The target is the archaeal DNA/RNA-binding protein Alba: MSAEKAPAESMVFIGKKPVMNYVVACLTSFNSGAKKVVIKARGRAISRAVDTAELLRRSFARDIEIEKIEIGTEEITRSEEQQKSNVSTIEITLVKK

The starting binder is a nanobody (VHH): EVQLVESGGGLVQAGGSLRLSCAASGFTIDDRYVYWYRQAPGKEREWVAAILSPDSIYYADSVKGRFTISRDNSKNTVYLQMNSLKPEDTAVYYCNVDDNAGIRDGELYWGQGTQVTVSS

This is the structural model for those sequences.
Amino acid sequence: MSAEKAPAESMVFIGKKPVMNYVVACLTSFNSGAKKVVIKARGRAISRAVDTAELLRRSFARDIEIEKIEIGTEEITRSEEQQKSNVSTIEITLVKK
Amino acid sequence: EVQLVESGGGLVQAGGSLRLSCAASGFTIDDRYVYWYRQAPGKEREWVAAILSPDSIYYADSVKGRFTISRDNSKNTVYLQMNSLKPEDTAVYYCNVDDNAGIRDGELYWGQGTQVTVSS
């Protein structure tokens, strides 16, 4: 039974905002009907992504589980400088029971 | 030209109340997340409350039941009503306006803070 429309899965990109801003974004997505929320981060934001998932799960929504964690590497290019570098990535998939 | 200004702080006895205001100018707070954070001397900044809409309001456990966040879009202002204040609530209170609910990393605005001091 697949009555779910988009977005059954929402994305939250971790940047430089405080961790709680991202936790609230996740909560809002789940409260709006999302079944999954994928937290995405690169480089220095990875620690903040883990903080977000753990704070959410431990302190705000105990019915949320971590379905999977995927790590990787992306090659990025600055458009003005044409410089290429590798950056670590993480995707943390959260599901509501 | 873009500003967030917190006000309403002060000295109050334990058990008292204060209402903080966060007034925005140069942009509108409509459809934006607004957060209150606080920072006590020597401590890290701590999240207090957040509001997106009447159906999306969140509080830290330490203030739940005592603090109420609200917004008045006609005045471009968010309020934090603080009741049953405790000495542990002593801090500089900052408001923070987020232009996006985490879908994209957008602009983030902070005010300068307003001091709240709760004496026993």
């Amino acid at each position: 039974m697949s009555a779910e429309k988009a977005p059954a899965e929402s994305m939250v990109f971790i940047g430089k905002k405080p961790v709680m801003n991202y936790v609230v974004a996740c909560l809002t997505s789940f409260n709006s009907g999302a079944k999954k929320v994928v937290i995405k981060a690169r480089g220095r934001a990875i620690s903040r992504a883990v903080d977000t998932a753990e704070l959410l799960r431990r302190s705000f929504a105990r019915d949320i589980e971590i379905e999977k964690i995927e790590i990787g590497t992306e090659e990025i290019t600055r458009s003005e400088e044409q410089q290429k570098s590798n950056v670590s990535t993480i995707e943390i998939t959260l599901v509501k029971k | 030209e873009v500003q967030l200004v917190e006000s309403g702080g002060g000295l109050v006895q334990a058990g008292g109340s204060l209402r903080l205001s966060c007034a925005a100018s140069g942009f509108t707070i409509d459809d934006r997340y607004v957060y209150w954070y606080r920072q006590a001397p020597g401590k890290e900044r701590e999240w207090v409350a957040a509001i997106l809409s009447p159906d999306s309001i969140y509080y830290a456990d330490s203030v739940k039941g005592r603090f109420t966040i609200s917004r008045d879009n006609s005045k471009n202002t968010v309020y934090l009503q603080m009741n049953s204040l405790k000495p542990e609530d002593t801090a500089v209170y900052y408001c923070n306006v987020d232009d996006n609910a985490g879908i994209r990393d957008g602009e983030l605005y902070w005010g300068q803070g307003t001091q709240v001091t709760v004496s026993s």

The site on Alba spans a helical face from Met20 to Ser32, nearby Phe60, a loop from Ile14 to Pro18, and strand residues Met11 to Phe13 and Lys40 to Arg42. Nanobody numbering is sequential along the chain. Every structure and binding effect here is computed, not measured. Each round mutates the incumbent, the best design so far, beginning with a nanobody that the model cannot place reliably on Alba.

Q: Round 1 makes D98Y/G102S, both in CDR3. What happens?

A: The pair is expected to hurt. Neither version docks convincingly, so contacts cannot explain the difference.

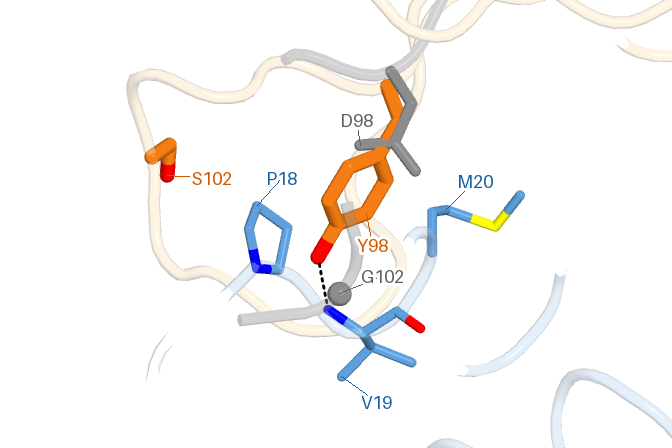
D98Y/G102S is overlaid near Alba's Pro18, Val19 and Met20, with old side chains gray, new ones orange and target residues blue. Each close-up shows one of several predicted models, with close polar atoms joined by dashes; the text counts only contacts that most of the models share.

Q: What comes of Y35D/D105A, in CDR1 and CDR3, in round 2?

A: The variant is predicted to bind worse. Its placement remains uncertain, leaving no trustworthy contacts to interpret, and the starting design stays.

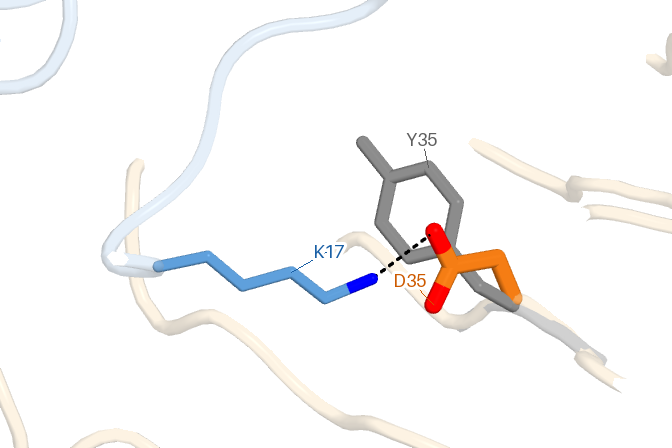
Y35D is overlaid near Alba's Lys17.

Q: Round 3 tries T28S/R104Y, again in CDR1 and CDR3. How does it fare?

A: The modelled interaction gets stronger, and this becomes the incumbent. A credible pose emerges, with the binder's Tyr104 against Alba's Phe13, while its Ser28 makes no lasting contact. An aromatic ring plausibly suits Phe13 and its basic surroundings better than arginine, though neither mutation is tested alone.

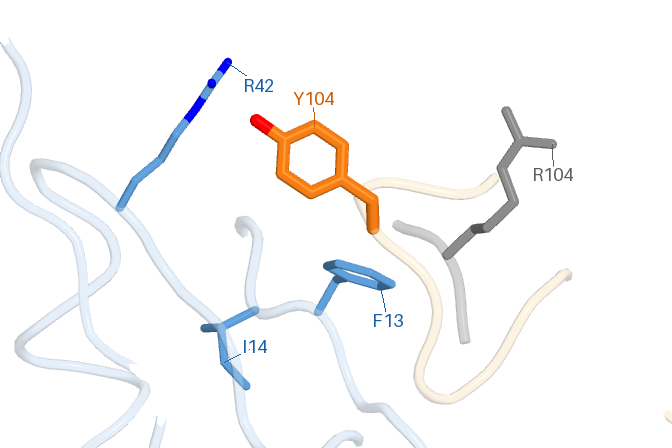
R104Y is shown with Alba's Phe13, Ile14 and Arg42.

Q: What does S56I/I103S, in CDR2 and CDR3, do in round 4?

A: It is predicted to bind far better and is carried forward. Binder position 56 only grazes Alba's Thr28 before and after. Ser103 still brushes Alba's Phe13 but gives up isoleucine's faint touch on Lys17.

The larger shifts are elsewhere. The binder's Tyr104 gains packing on Alba's Ala41 and Arg42, and its Leu108 on Pro18, while its Asp105 loses contact with Gly15 and a hydrogen bond to the Lys16 backbone. CDR3 may be settling into a better fit.

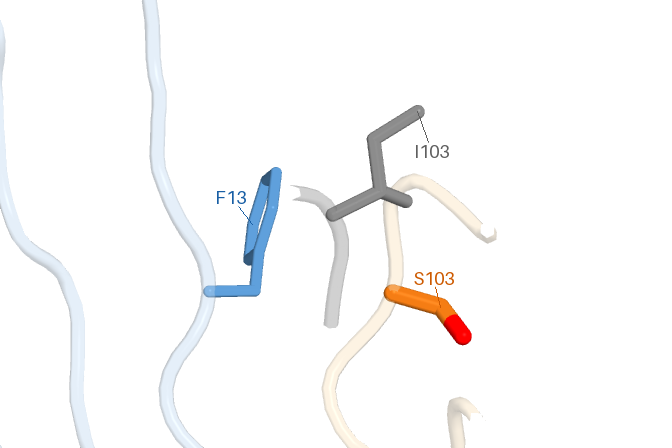
I103S is overlaid beside Alba's Phe13.

Q: Round 5 brings Y58F/D99T, in CDR2 and CDR3. What is the effect?

A: It is computed to be unfavorable. Phe58 keeps the packing on Alba's Val24 and Leu27 but lacks the hydroxyl for hydrogen bonds to Thr28 and Asn31. Neutral Thr99 replaces a salt bridge to Alba's Lys17 with a glancing contact. Either polar loss could matter.

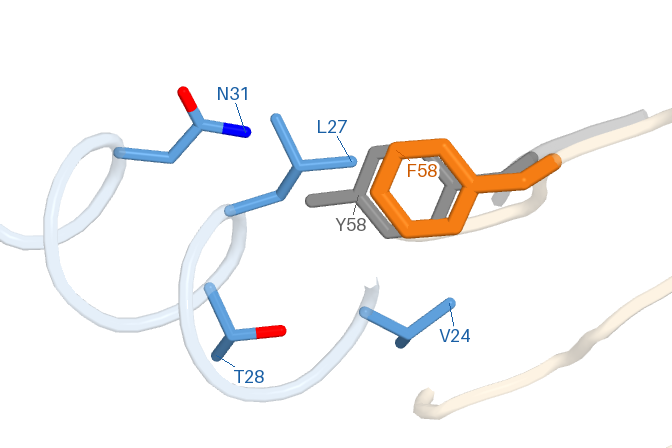
Y58F is shown with Alba's Val24, Leu27, Thr28 and Asn31.

Q: And N96H/G106E, both in CDR3, in round 6?

A: The modelled interaction gets much weaker, with no reliable pose. In the incumbent, Asn96 hydrogen-bonds to Alba's Asn21 and Gly106 skims Lys17. Histidine may fit poorly in the amide's place, or the loop may need glycine's flexibility.

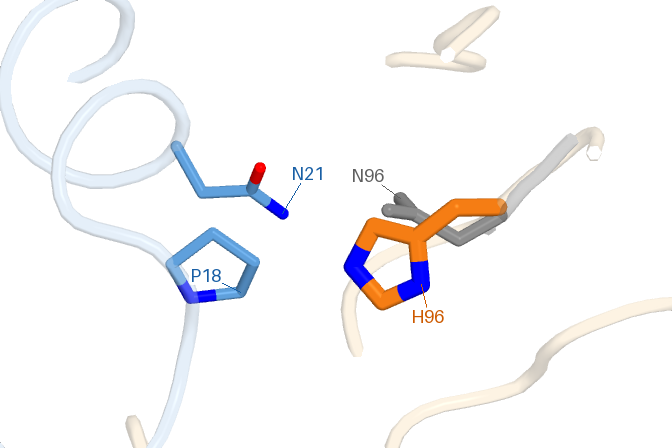
N96H is overlaid beside Alba's Pro18 and Asn21.

Q: How does CDR3 take D99E/Y104N in round 7?

A: These mutations are expected to hurt. Glu99 loses the salt bridge to Alba's Lys17. Asn104 trades tyrosine's packing on Phe13, Lys40, Ala41 and Arg42 for contact with Gly15 and a backbone hydrogen bond to Phe13. Binder residues 100, 102 and 103 gain backbone hydrogen bonds to Lys17 or Phe13, while Leu108 leaves Pro18. The new bonds apparently cannot repay what is lost.

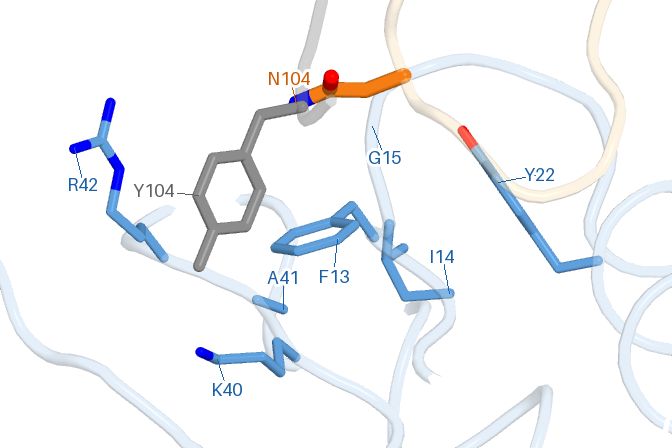
Y104N is shown with Alba's Phe13, Gly15, Lys40, Ala41 and Arg42.

Q: Round 8 pairs L52N/G102Y, in CDR2 and CDR3. What follows?

A: Binding is predicted to be worse. Asn52, like leucine, only brushes Alba's Thr28, and Tyr102 adds just a faint touch on Met11 to glycine's on Phe13. The binder's Tyr58 also loses its hydrogen bond to Thr28, which may account for some of the decline.

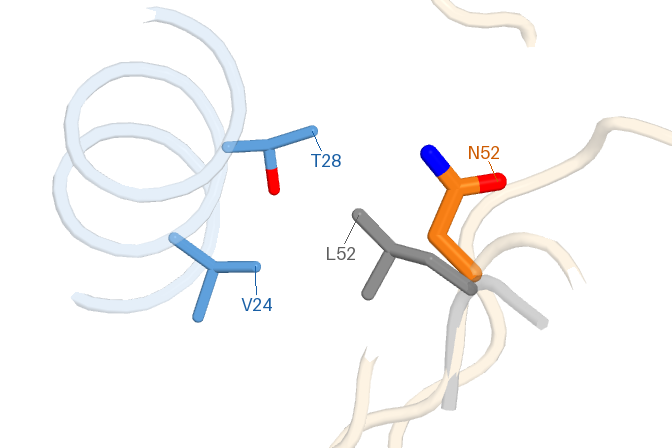
L52N is shown with Alba's Val24 and Thr28.

Q: What about L52P/A101H, in CDR2 and CDR3, in round 9?

A: The change is computed to be favorable and gives a new incumbent. Where Leu52 grazed Alba's Thr28, Pro52 rests on Val24, a nonpolar match for its compact ring. Where Ala101 grazed Lys17, His101 lies against Lys17, Tyr22 and Ala25 and forms a backbone-to-backbone hydrogen bond with Phe13. Both fit more closely, so either could contribute.

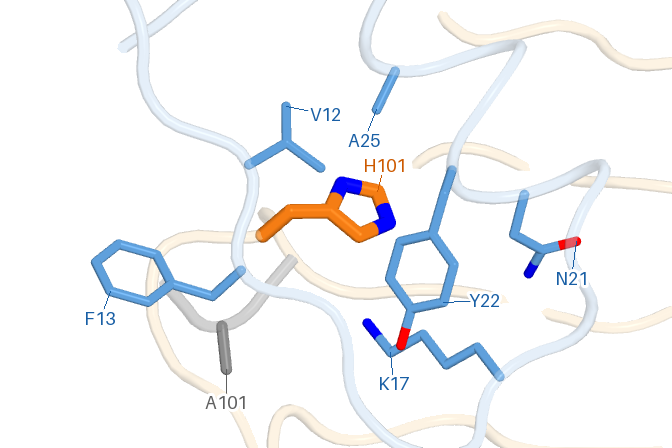
A101H is overlaid among Alba's Phe13, Lys17, Tyr22 and Ala25.

Q: Round 10 puts G102E/L108D into CDR3. What results?

A: Predicted binding is about the same, and the incumbent stays. Glu102 skims Alba's Phe13 as glycine does, and Asp108 lies against Lys17 as leucine does. Neither acid forms a salt bridge, which may be why the extra charge brings no gain.

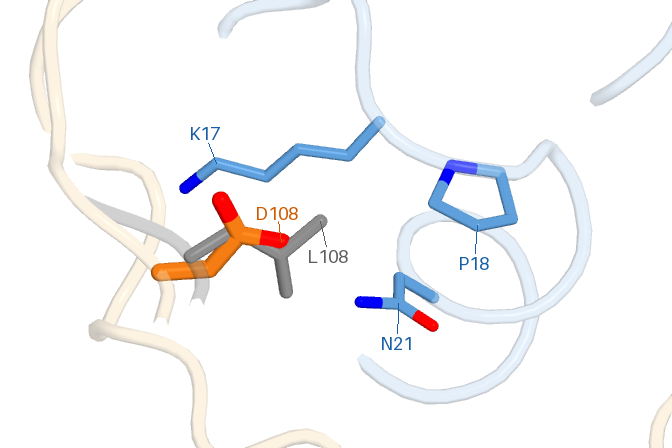
L108D is shown with Alba's Lys17, Pro18 and Asn21.

Q: Where does Y35S/D98S, in CDR1 and CDR3, lead in round 11?

A: It is expected to hurt badly. Tyr35 packs on Alba's Asn21 and Val24 and hydrogen-bonds to the Asn21 backbone, and the short serine keeps none of this. Ser98 retains contact with Lys17 and a hydrogen bond to Asn21 but loses the Lys17 salt bridge. A new backbone hydrogen bond from the binder's Asp99 to Lys17 apparently falls short of compensating.

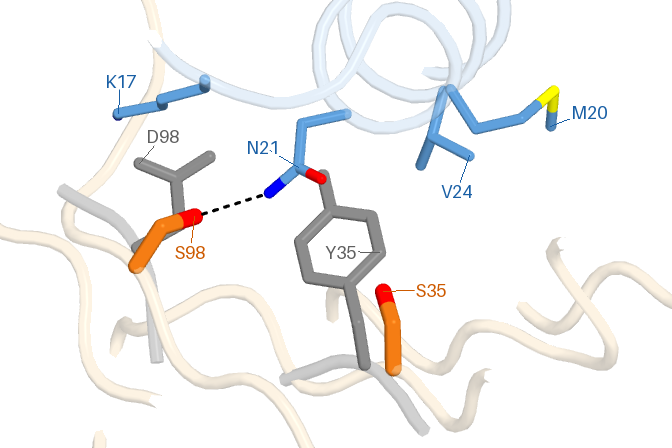
Y35S/D98S is shown with Alba's Lys17, Met20, Asn21 and Val24.

Q: Round 12 tests Y35R/P52E, in CDR1 and CDR2. How does that go?

A: The variant is predicted to bind far worse and has no dependable pose. Tyr35 and Pro52 both cover Alba's Val24 in the incumbent, and charged replacements probably suit that hydrophobic spot poorly.

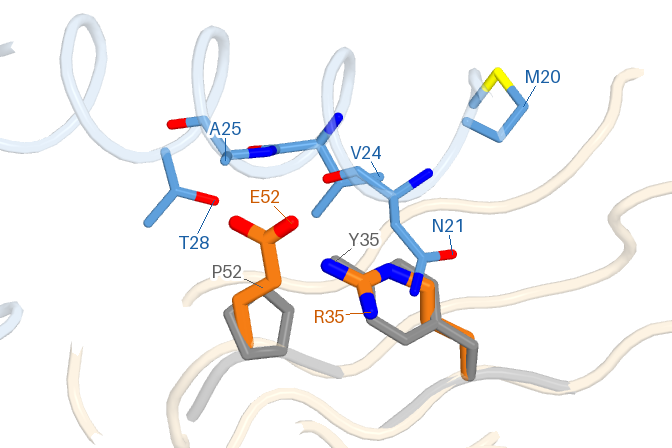
Y35R/P52E is overlaid near Alba's Asn21, Val24 and Thr28.

Q: What does Y35R/Y58R, in the same loops, do in round 13?

A: The modelled interaction weakens sharply, and the placement becomes uncertain. Together the tyrosines cover Alba's Val24 and Leu27 and hydrogen-bond to Asn21, Thr28 and Asn31. Arginine can donate hydrogen bonds, but a flexible, charged chain is probably a poor substitute for these rings.

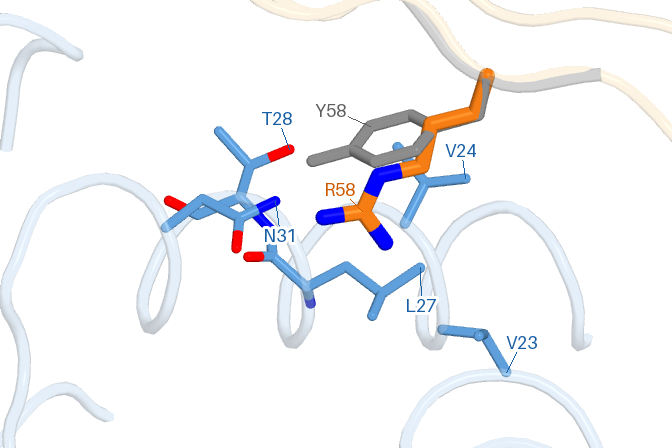
Y58R is overlaid beside Alba's Val24, Leu27, Thr28 and Asn31.

Q: Round 14 introduces A50L/H101I, in CDR2 and CDR3. What is the outcome?

A: It is computed to be highly unfavorable, with no convincing pose. Ala50 already sits against Alba's Val24, so leucine may crowd it. Branched Ile101 might also disturb the loop where histidine meets Alba's Phe13, Lys17, Tyr22 and Ala25.

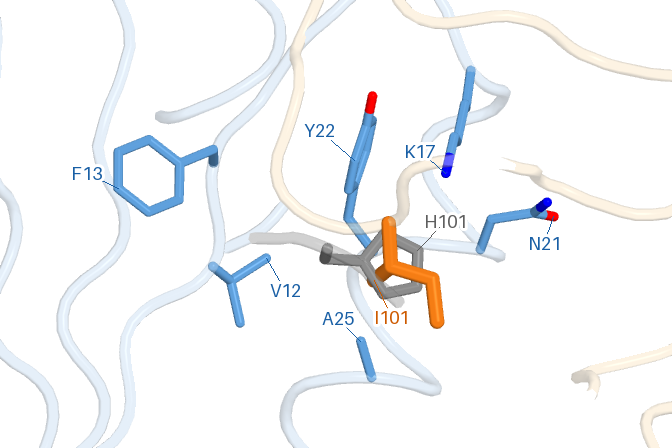
H101I is overlaid among Alba's Phe13, Lys17, Tyr22 and Ala25.

Q: How does Y58F/G106W, in CDR2 and CDR3, fare in round 15?

A: The pair is predicted to bind worse. Phe58 again keeps its packing on Alba's Val24 and Leu27 while dropping the hydrogen bonds to Thr28 and Asn31. Trp106 loses glycine's light touch on Lys17 and finds no stable contact. The repeated pattern suggests that the hydroxyl at 58 matters.

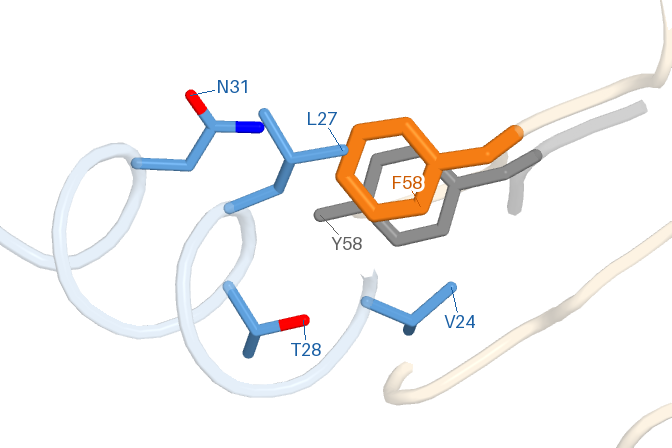
Y58F is shown against Alba's Val24, Leu27, Thr28 and Asn31.

Q: Round 16 makes D99E/H101A in CDR3. What changes?

A: The modelled interaction is essentially unchanged, so the incumbent remains. Glu99 loses the salt bridge to Alba's Lys17, Ala101 loses all of histidine's contacts, and the binder's Asp98 loses its hydrogen bond to Asn21. Meanwhile, the backbones of the binder's Asn100 and Gly102 bond to Lys17 and Phe13, respectively. The loop seems able to compensate, so neither Asp99 nor His101 looks indispensable.

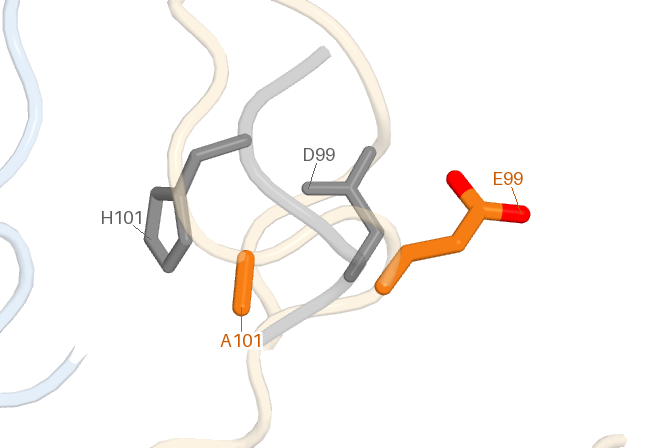
D99E/H101A is overlaid with no target residue close enough to draw.

Q: What comes of D98V/G102F, in CDR3, in round 17?

A: It is expected to hurt. Val98 still packs on Alba's Lys17 but forms neither the salt bridge nor the hydrogen bond to Asn21. Phe102 merely brushes Met11 and Phe13. The binder's framework Tyr37 gains a hydrogen bond to the Asn21 backbone, seemingly too little to offset the loss.

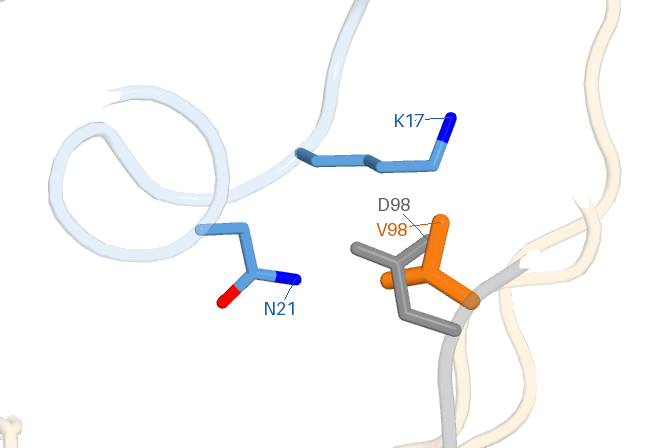
D98V is shown with Alba's Lys17 and Asn21.

Q: Round 18 combines Y58F/L108R, in CDR2 and CDR3. What happens?

A: Predicted binding is far worse, and no reliable pose remains. Besides removing the hydroxyl that bonds to Alba's Thr28 and Asn31, this puts a positive charge where leucine meets Lys17. The other Y58F variants keep a pose and Asp108 is tolerated, so charge repulsion is a plausible added cost.

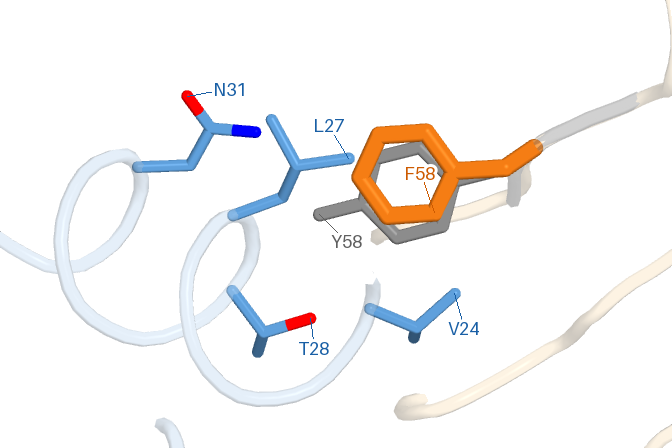
Y58F is overlaid beside Alba's Val24, Leu27, Thr28 and Asn31.

The best design comes from round 9. It carries T28S/L52P/S56I/A101H/I103S/R104Y, has a confidently modelled interface and is predicted to bind far better than the start: EVQLVESGGGLVQAGGSLRLSCAASGFSIDDRYVYWYRQAPGKEREWVAAIPSPDIIYYADSVKGRFTISRDNSKNTVYLQMNSLKPEDTAVYYCNVDDNHGSYDGELYWGQGTQVTVSS

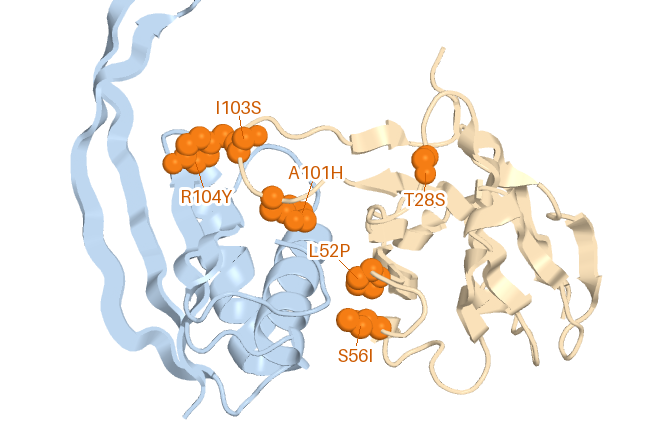
The final complex shows Alba in pale blue and the binder in pale orange, with side chains that differ from the start as orange spheres.

Because the mutations come in pairs, single-position preferences are inferences. On Alba's helix, the predictions favor aromatic and compact nonpolar side chains. The binder's Tyr33, Tyr35, Ala50, Pro52 and Tyr58 surround Val24, Ile56 rests on Thr28, and Tyr35 and Tyr58 add hydrogen bonds along the helix. From the framework, Trp47 covers Alba's Met20 and Phe60, while Tyr37 and Trp110 cover Pro18.

In CDR3, the predictions favor Asn96 and Asp98 as partners for Alba's Asn21, the negative charge of Asp98 beside Lys17, and an aromatic residue at 104 across Phe13, Ala41 and Arg42, with a small serine next to it at 103. Binder positions 99, 101 and 108 allow some variation. The predictions argue against replacing Tyr35 or Tyr58, placing charge or extra bulk against Alba's Val24, putting arginine at 108 near Lys17, and adding large rings at 102 or 106, where they find little to touch.